The target is BolA, a cell division protein from Gammaproteobacteria. Its binding site pairs a helical surface with the exposed edge of a β-strand, and the binder is a nanobody (VHH). All structures and binding effects described here come from computational prediction, not from experiment.

Target sequence: MSPEDLQTLLEEKLAHCQVSVDGDGYKYEITVVTDEFEGLNPVKRQQYVYAALNEKITDGSVHAVTIKTYTQAQWAQQQS

Starting nanobody: QVQLVESGGGLVQAGGSLRLSCAASGFEVIILLGGWYRQAPGKQRELVAAIDLDGGTKYADFVKGRFTISRGNAKNTVYLQMNSLSVEDTAVYYCATLAYLPGLGWSFLYWGQGTQVTVSS

This is the structural model for those sequences.
Amino acid sequence: MSPEDLQTLLEEKLAHCQVSVDGDGYKYEITVVTDEFEGLNPVKRQQYVYAALNEKITDGSVHAVTIKTYTQAQWAQQQS
Amino acid sequence: QVQLVESGGGLVQAGGSLRLSCAASGFEVIILLGGWYRQAPGKQRELVAAIDLDGGTKYADFVKGRFTISRGNAKNTVYLQMNSLSVEDTAVYYCATLAYLPGLGWSFLYWGQGTQVTVSS
């Protein structure tokens, strides 16, 4: 599936999140920015995103993925 | 780079047992979610079992209490104990991990090369 299609899917499943997907249709880099991550440890942030991907990993649409998670404050630091 | 090393597969008679191991190496790695998948010829890859960092587990319905997923004492190893094996369990078993790399600050989904499990009647 295209990175654009995966981004649309994730935006639908991950309410209140900024989602960006880069990739080549086989490998994907996913960035999720949301304050819903406040108070969540890294495992829970990753699980939040991974739950939305599980079906696509299982059916073979997504084979390799990098998942980056940020709060809005952390994302702002990344941009400076 | 992270490498997943799978072991423990092989040929076993029906009713027998095997223990699969998956170890992540190469960098400082924390396995956030470890899992075993399998794929038989002509079938889609399917989840067998998963375990999170807190020890929470999930099993596919076909496991029916025969398999146990566990973590090693180190945060980089996952095991699958398979008991009461039947011919229907014949497949290539893959370790898959969502691995957090503290030095990079993000995680990756990694897959092992697969290990063959063959159950003869």
């Amino acid at each position: 599936m295209s990175p654009e299609d995966l981004q649309t899917l994730l935006e639908e499943k991950l309410a209140h999140c900024q989602v960006s997907v880069d990739g080549d249709g086989y490998k994907y880099e996913i960035t999720v920015v949301t304050d819903e991550f406040e108070g969540l440890n890294p495992v829970k942030r990753q699980q939040y995103v991974y739950a939305a991907l599980n079906e696509k990993i299982t059916d073979g649409s997504v084979h390799a993925v990098t998942i980056k998670t940020y709060t809005q404050a952390q994302w702002a630091q990344q941009q400076s | 780079q992270v490498q997943l090393v799978e072991s423990g597969g092989g040929l076993v008679q029906a009713g027998g047992s095997l223990r699969l191991s998956c170890a992540a190496s190469g960098f400082e790695v924390i396995i956030l979610l470890g899992g075993w998948y399998r794929q038989a010829p002509g079938k889609q890859r399917e989840l067998v079992a998963a375990i999170d960092l807190d020890g929470g587990t999930k099993y596919a319905d076909f496991v029916k209490g025969r398999f146990t997923i566990s973590r090693g004492n180190a945060k980089n190893t996952v095991y699958l104990q398979m008991n009461s094996l039947s011919v229907e369990d014949t497949a290539v078993y893959y370790c898959a991990t969502l691995a957090y790399l503290p030095g990079l600050g993000w995680s990756f989904l990694y897959w092992g090369q697969g290990t063959q499990v063959t159950v003869s009647s």

Residues are numbered sequentially along each chain, not by an antibody scheme. At the start, Ser107 and Leu109 in the nanobody's CDR3 loop form backbone hydrogen bonds with the target's strand at Ile67 and Val65. In CDR1, Leu32 and Leu33 lie against the target helix carrying Val43, Gln46 and Tyr50. Each candidate is made from, and compared with, the baseline: the best design so far.

## Candidate 1

Is the Ser107 to Asp variant a poorer binder than the baseline?

Result: Yes, it is predicted to be poorer. In the baseline, Ser107 hydrogen-bonds to target Gln46 while its backbone pairs with target Ile67. The variant cannot be placed reliably, so its contacts are unknown, but a charge may be hard to bury beside the paired strands.

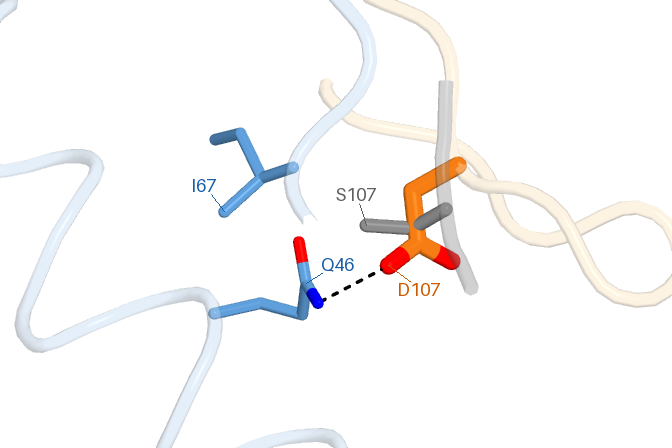
Ser107 to Asp, with the old side chain in gray, the new one in orange, and target Gln46 and Ile67 in blue. Here and below, any dashes link polar atoms that lie close in one sampled model; the text follows the consensus of the predictions, so the two can differ.

## Candidate 2

Does Ile31 to Pro reduce how well the binder holds onto BolA?

Result: No, the predicted hold is about the same, and the baseline stays. Neither residue makes lasting contact from this CDR1 position. Binder Ile30 now meets target Val43, and binder Leu47 meets target Thr58, without evident benefit.

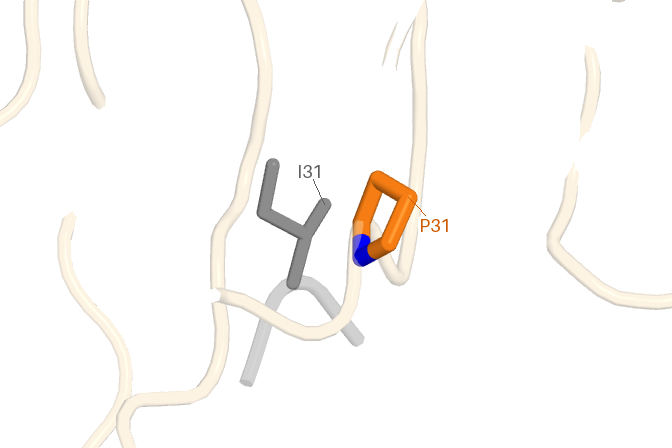
Ile31 to Pro, with no target residue near enough to draw.

## Candidate 3

Leu32 to Tyr, Tyr100 to Phe and Leu109 to Val together: gain, loss or wash?

Result: A predicted loss. All three original residues touch the target: Leu32 at Val43 and Gln46, Tyr100 at Pro42, and Leu109 at Ile57 and Val65. No dependable complex emerges for the variant, and no single mutation can be blamed.

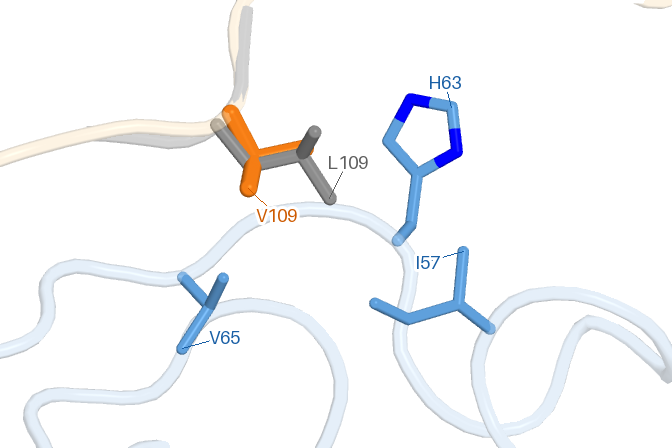
Leu109 to Val, overlaid on the earlier design's pose, with target Ile57, His63 and Val65.

## Candidate 4

Is Leu109 to Tyr a good or bad idea for binding?

Result: Neither, really. Predicted binding holds steady, and leucine stays. Tyrosine preserves the backbone bond to target Val65 and the contact with Ile57, but its side chain rests on target Tyr50 instead of Val65, apparently an even trade.

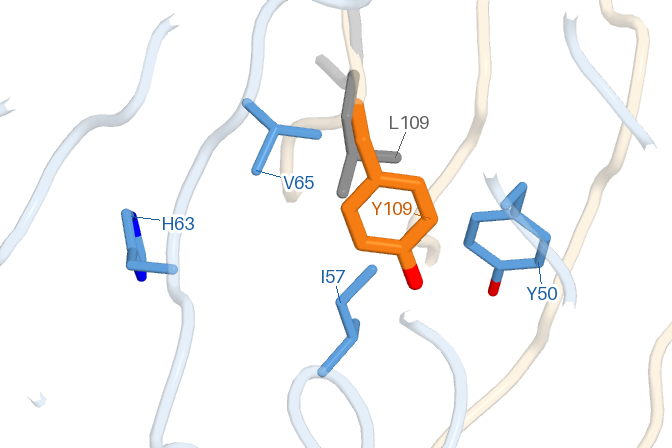
Leu109 to Tyr among target Tyr50, Ile57, His63 and Val65.

## Candidate 5

Do Ile30 to Val, Gly103 to Arg and Phe108 to Glu together make a poorer binder?

Result: No, they make a better one in the prediction, and all three enter the baseline. Binder positions 30 in CDR1 and 103 in CDR3 have no consistent contact before or after, while Glu108 lies against target Thr66 as phenylalanine does. These contacts neither explain the gain nor single out a mutation.

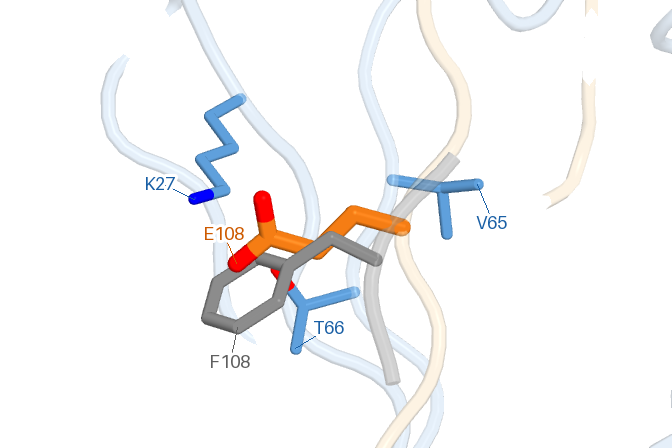
Phe108 to Glu beside target Lys27, Val65 and Thr66.

## Candidate 6

Does Leu32 to Tyr, on its own, loosen the binder's hold?

Result: Yes, the modelled hold is reduced. Leucine touches target Gln46, and the larger ring also reaches Val43 and Gln47. Binder Val30 picks up target Val43, and binder Asp54 forms a salt bridge with target Lys44. However, binder Glu108 and Trp111 lose their packing against target Thr66 and His63, suggesting that extra helix contact comes at the strand side's expense.

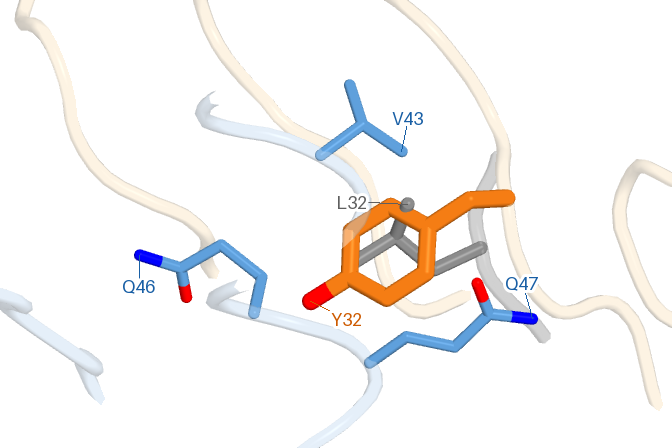
Leu32 to Tyr beside target Val43, Gln46 and Gln47.

## Candidate 7

A quick check on Ser107 to Met: gain, loss or wash?

Result: A computed loss. Methionine keeps the backbone pairing and presses against target Gln46 and Ile67, but the hydrogen bond to Gln46 disappears. Binder Leu98 also loses target Ile67. Nonpolar bulk seems a poor substitute for serine's small hydroxyl.

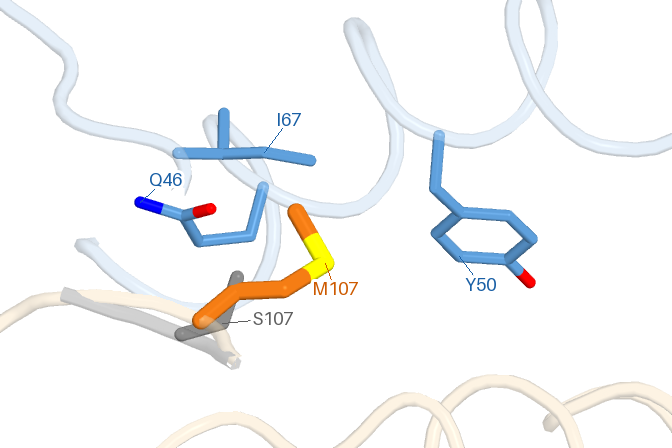
Ser107 to Met with target Gln46, Tyr50 and Ile67.

## Candidate 8

Leu109 to Trp: good idea or bad idea for binding?

Result: A bad one, as predicted binding drops. Tryptophan retains target Ile57 and Val65, including the backbone bond, and exchanges target His63 for Tyr50. Since tyrosine is tolerated on the earlier baseline, this hydrophobic patch may accept one ring more readily than two.

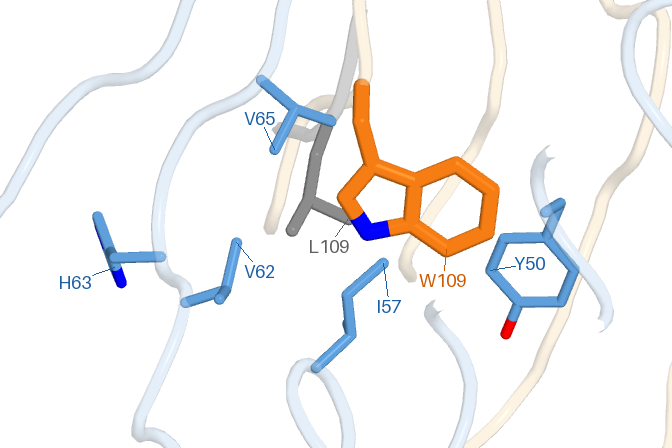
Leu109 to Trp among target Tyr50, Ile57, Val62, His63 and Val65.

## Candidate 9

Is the Trp106 to Leu variant a poorer binder than the baseline?

Result: No, it is predicted to bind better and becomes the baseline. Both CDR3 side chains lie across target Thr66 and Lys68, but with leucine, binder Glu108 gains a hydrogen bond to Thr66. The smaller residue may preserve the packing while giving the glutamate room.

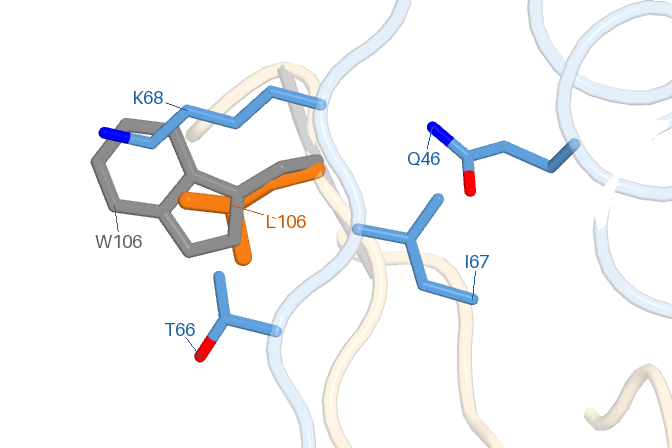
Trp106 to Leu with target Gln46, Thr66, Ile67 and Lys68.

## Candidate 10

Does Tyr100 to His weaken the hold on the target?

Result: Yes, the hold is expected to weaken. This CDR3 tyrosine covers target Pro42, Val43 and Gln46, whereas histidine misses Pro42. Aromatic rings often stack well on proline, and the smaller, more polar ring probably covers this end of the helix less well.

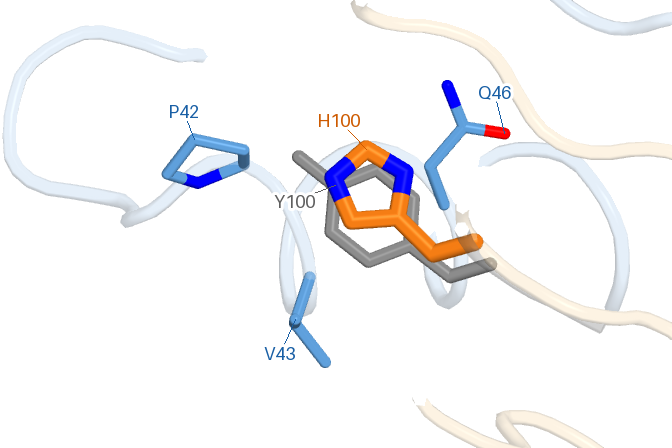
Tyr100 to His beside target Pro42, Val43 and Gln46.

## Candidate 11

Is Ser107 to Gln a gain, a loss or a wash?

Result: A large predicted loss. Serine bonds to target Gln46 and the Ile67 backbone, while the variant has no trustworthy placement on BolA. Glutamine can also form hydrogen bonds, so polarity alone seems insufficient, and its length may be the obstacle.

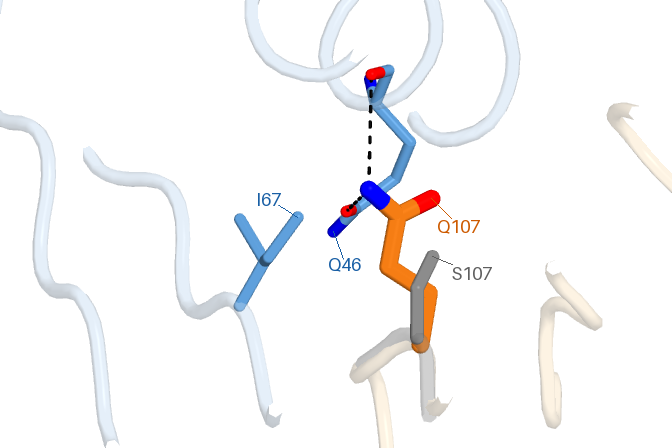
Ser107 to Gln with target Gln46 and Ile67.

## Candidate 12

Is Ser107 to Val good or bad for binding?

Result: Bad, with a steep fall in predicted affinity. Valine keeps the backbone pairing and touches target Gln46 and Ile67. As with methionine, the hydrogen bond to Gln46 goes, along with binder Leu98's contact with Ile67. Even a modest branched side chain appears to crowd this spot while offering no hydroxyl.

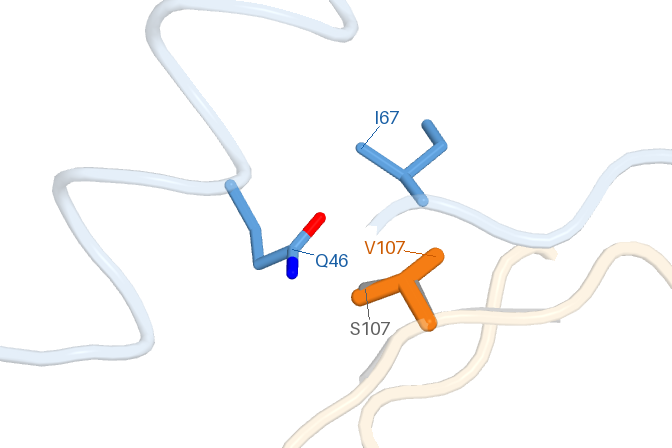
Ser107 to Val with target Gln46 and Ile67.

## Candidate 13

Does Leu106 to Glu make a poorer binder than the baseline?

Result: Yes, a poorer one as modelled. Glutamate still lies on target Thr66 and Lys68, but no salt bridge to the lysine appears, and binder Glu108 loses its hydrogen bond to Thr66. The two nearby glutamates may repel each other.

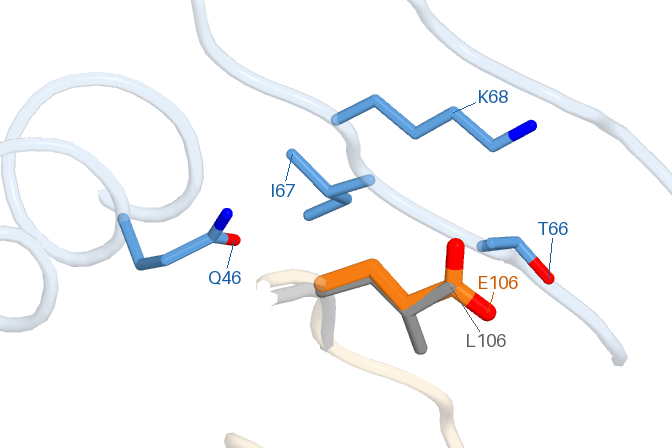
Leu106 to Glu with target Gln46, Thr66, Ile67 and Lys68.

## Candidate 14

Does Glu108 to Tyr reduce the binder's grip?

Result: Yes, the predicted grip is reduced. Tyrosine stays against target Thr66 but lacks glutamate's hydrogen bond to it. Together with the mutations at binder position 106, this suggests that the bond contributes more than contact alone.

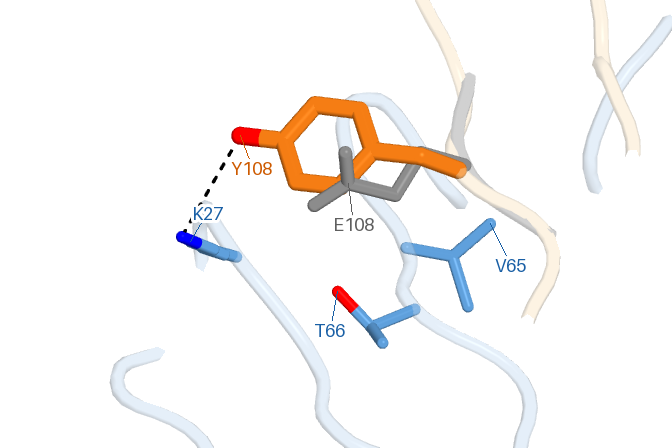
Glu108 to Tyr beside target Lys27, Val65 and Thr66.

## Candidate 15

A quick check on Leu32 to Asp: gain, loss or wash?

Result: A large computed loss. Leucine here nestles against target Gln46 and Tyr50, its backbone hydrogen-bonded to Tyr50, whereas aspartate only grazes target Val43 and Gln47. Binder Tyr37, Leu53 and Leu109 lose their links to target Ile57, Gln47 and His63, respectively. New contacts from binder Leu33 to target Tyr50 and binder Asp54 to target Lys44 do not compensate. A short, charged side chain probably cannot fill leucine's place against the helix.

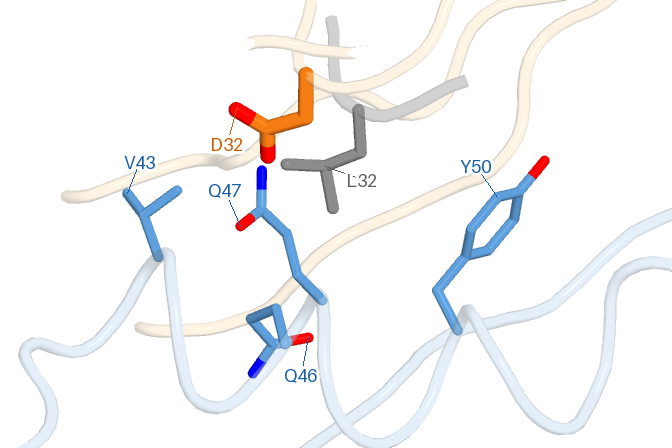
Leu32 to Asp with target Val43, Gln46, Gln47 and Tyr50.

## Candidate 16

Leu33 to Met: good idea or bad idea for binding?

Result: A good one. Predicted affinity rises sharply, and this becomes the baseline. Leucine at this stage only brushes target Asn54 and Ile57, while methionine settles on target Tyr50, plausibly because a flexible, sulfur-bearing chain suits an aromatic ring. Binder Leu32 gives up its contacts with that tyrosine, binder Val30 meets target Val43, and binder Lys58 gains a hydrogen bond to target Thr58.

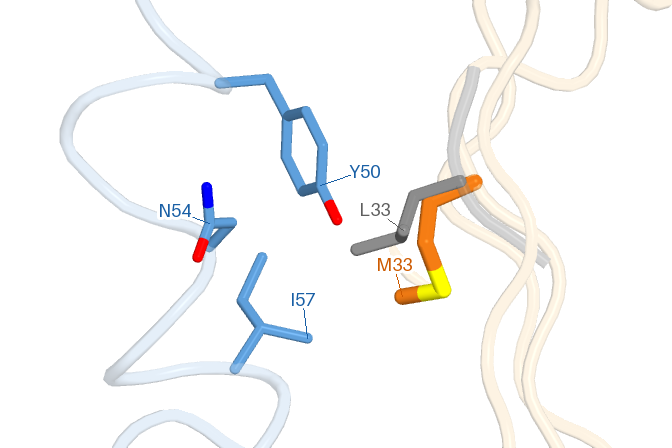
Leu33 to Met beside target Tyr50, Asn54 and Ile57.

## Candidate 17

Is the Ala50 to Leu variant a poorer binder than the baseline?

Result: Yes, it is predicted to be poorer. This CDR2 alanine only skims target Thr58, and leucine does little more with target Asn54 and Thr58. Binder Lys58 loses its hydrogen bond to that threonine, perhaps displaced by the added bulk.

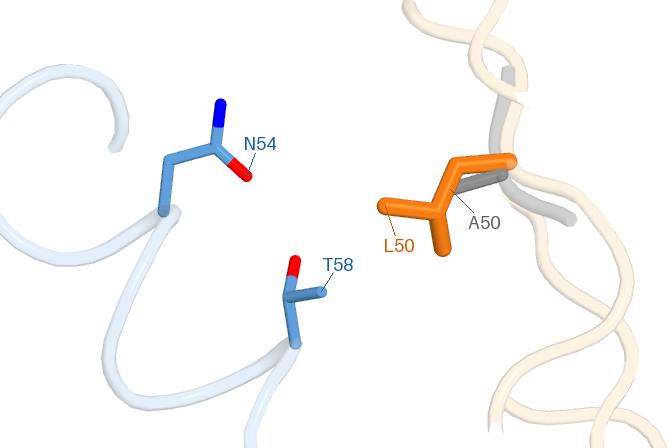
Ala50 to Leu near target Asn54 and Thr58.

## Candidate 18

Does Gly34 to Met lessen the hold on BolA?

Result: Yes, the computed hold is weaker. Neither residue at this CDR1 position stays in touch with the target, yet binder Lys58 loses its bond to target Thr58, and binder Leu106 leaves target Thr66. The effect is presumably indirect, with the new side chain shifting its neighbours.

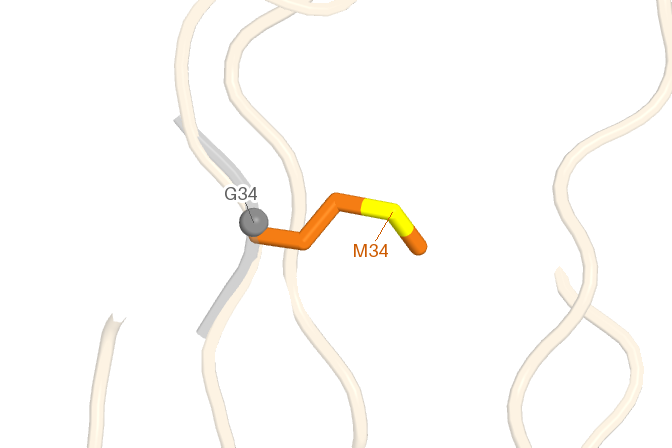
Gly34 to Met, with no target residue near enough to draw.

## Candidate 19

Tyr100 to Ser: gain, loss or wash?

Result: A predicted loss. Serine loses target Pro42 and scarcely reaches Val43 and Gln46. Binder Pro102 now meets target Val43, and the backbone of binder Gly105 bonds to target Gln46 and Thr69, but binder Leu106 leaves target Thr66. As with histidine, reduced coverage of the helix is a likely cause.

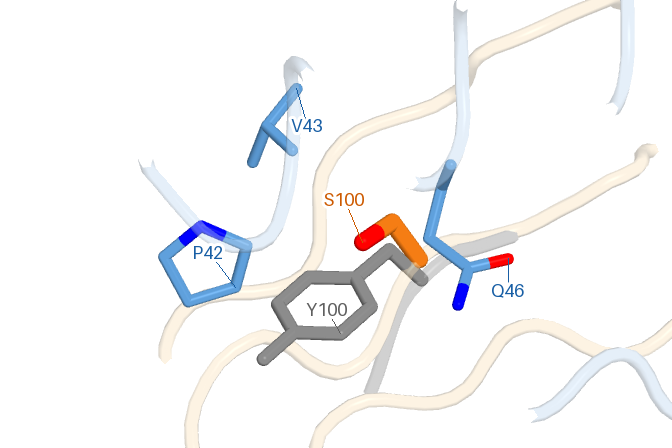
Tyr100 to Ser beside target Pro42, Val43 and Gln46.

## Which design comes out best?

Candidate 16 is the overall best and is predicted to bind far better than the start, with a confidently modelled interface. It carries Ile30 to Val, Leu33 to Met, Gly103 to Arg, Trp106 to Leu and Phe108 to Glu.

Final nanobody: QVQLVESGGGLVQAGGSLRLSCAASGFEVVILMGGWYRQAPGKQRELVAAIDLDGGTKYADFVKGRFTISRGNAKNTVYLQMNSLSVEDTAVYYCATLAYLPRLGLSELYWGQGTQVTVSS

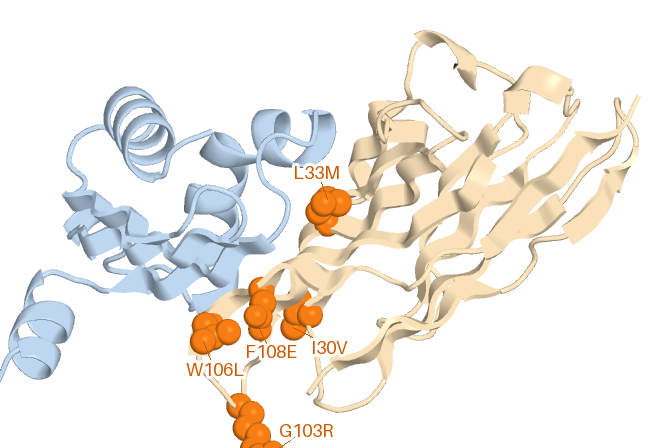
The final complex, with BolA in pale blue, the nanobody in pale orange, and side chains that differ from the start as orange spheres.

## What does BolA want from a binder?

Along the strand, the predictions favor a CDR3 whose backbone pairs with target Val65 and Ile67. Binder position 107 is best left as serine, small and hydrogen-bonded to target Gln46. Beside it, they favor a compact hydrophobic leucine at 106 and a glutamate at 108 that bonds to target Thr66. Leucine suits binder position 109, where tyrosine is tolerated.

Against the helix, they favor methionine at binder position 33 for target Tyr50, leucine at 32 for target Gln46, and tyrosine at 100 to span target Pro42, Val43 and Gln46. Binder Tyr37, Lys58 and Trp111 add hydrogen bonds to target Ile57, Thr58 and His63, respectively.

The predictions disfavor larger residues at binder position 107, acidic ones at 32 or 106, smaller ones at 100, tyrosine at 32 or 108, tryptophan at 109, and added bulk at 34 or 50. New contacts alone do not ensure better predicted binding, so each is best weighed against what the rest of the interface loses.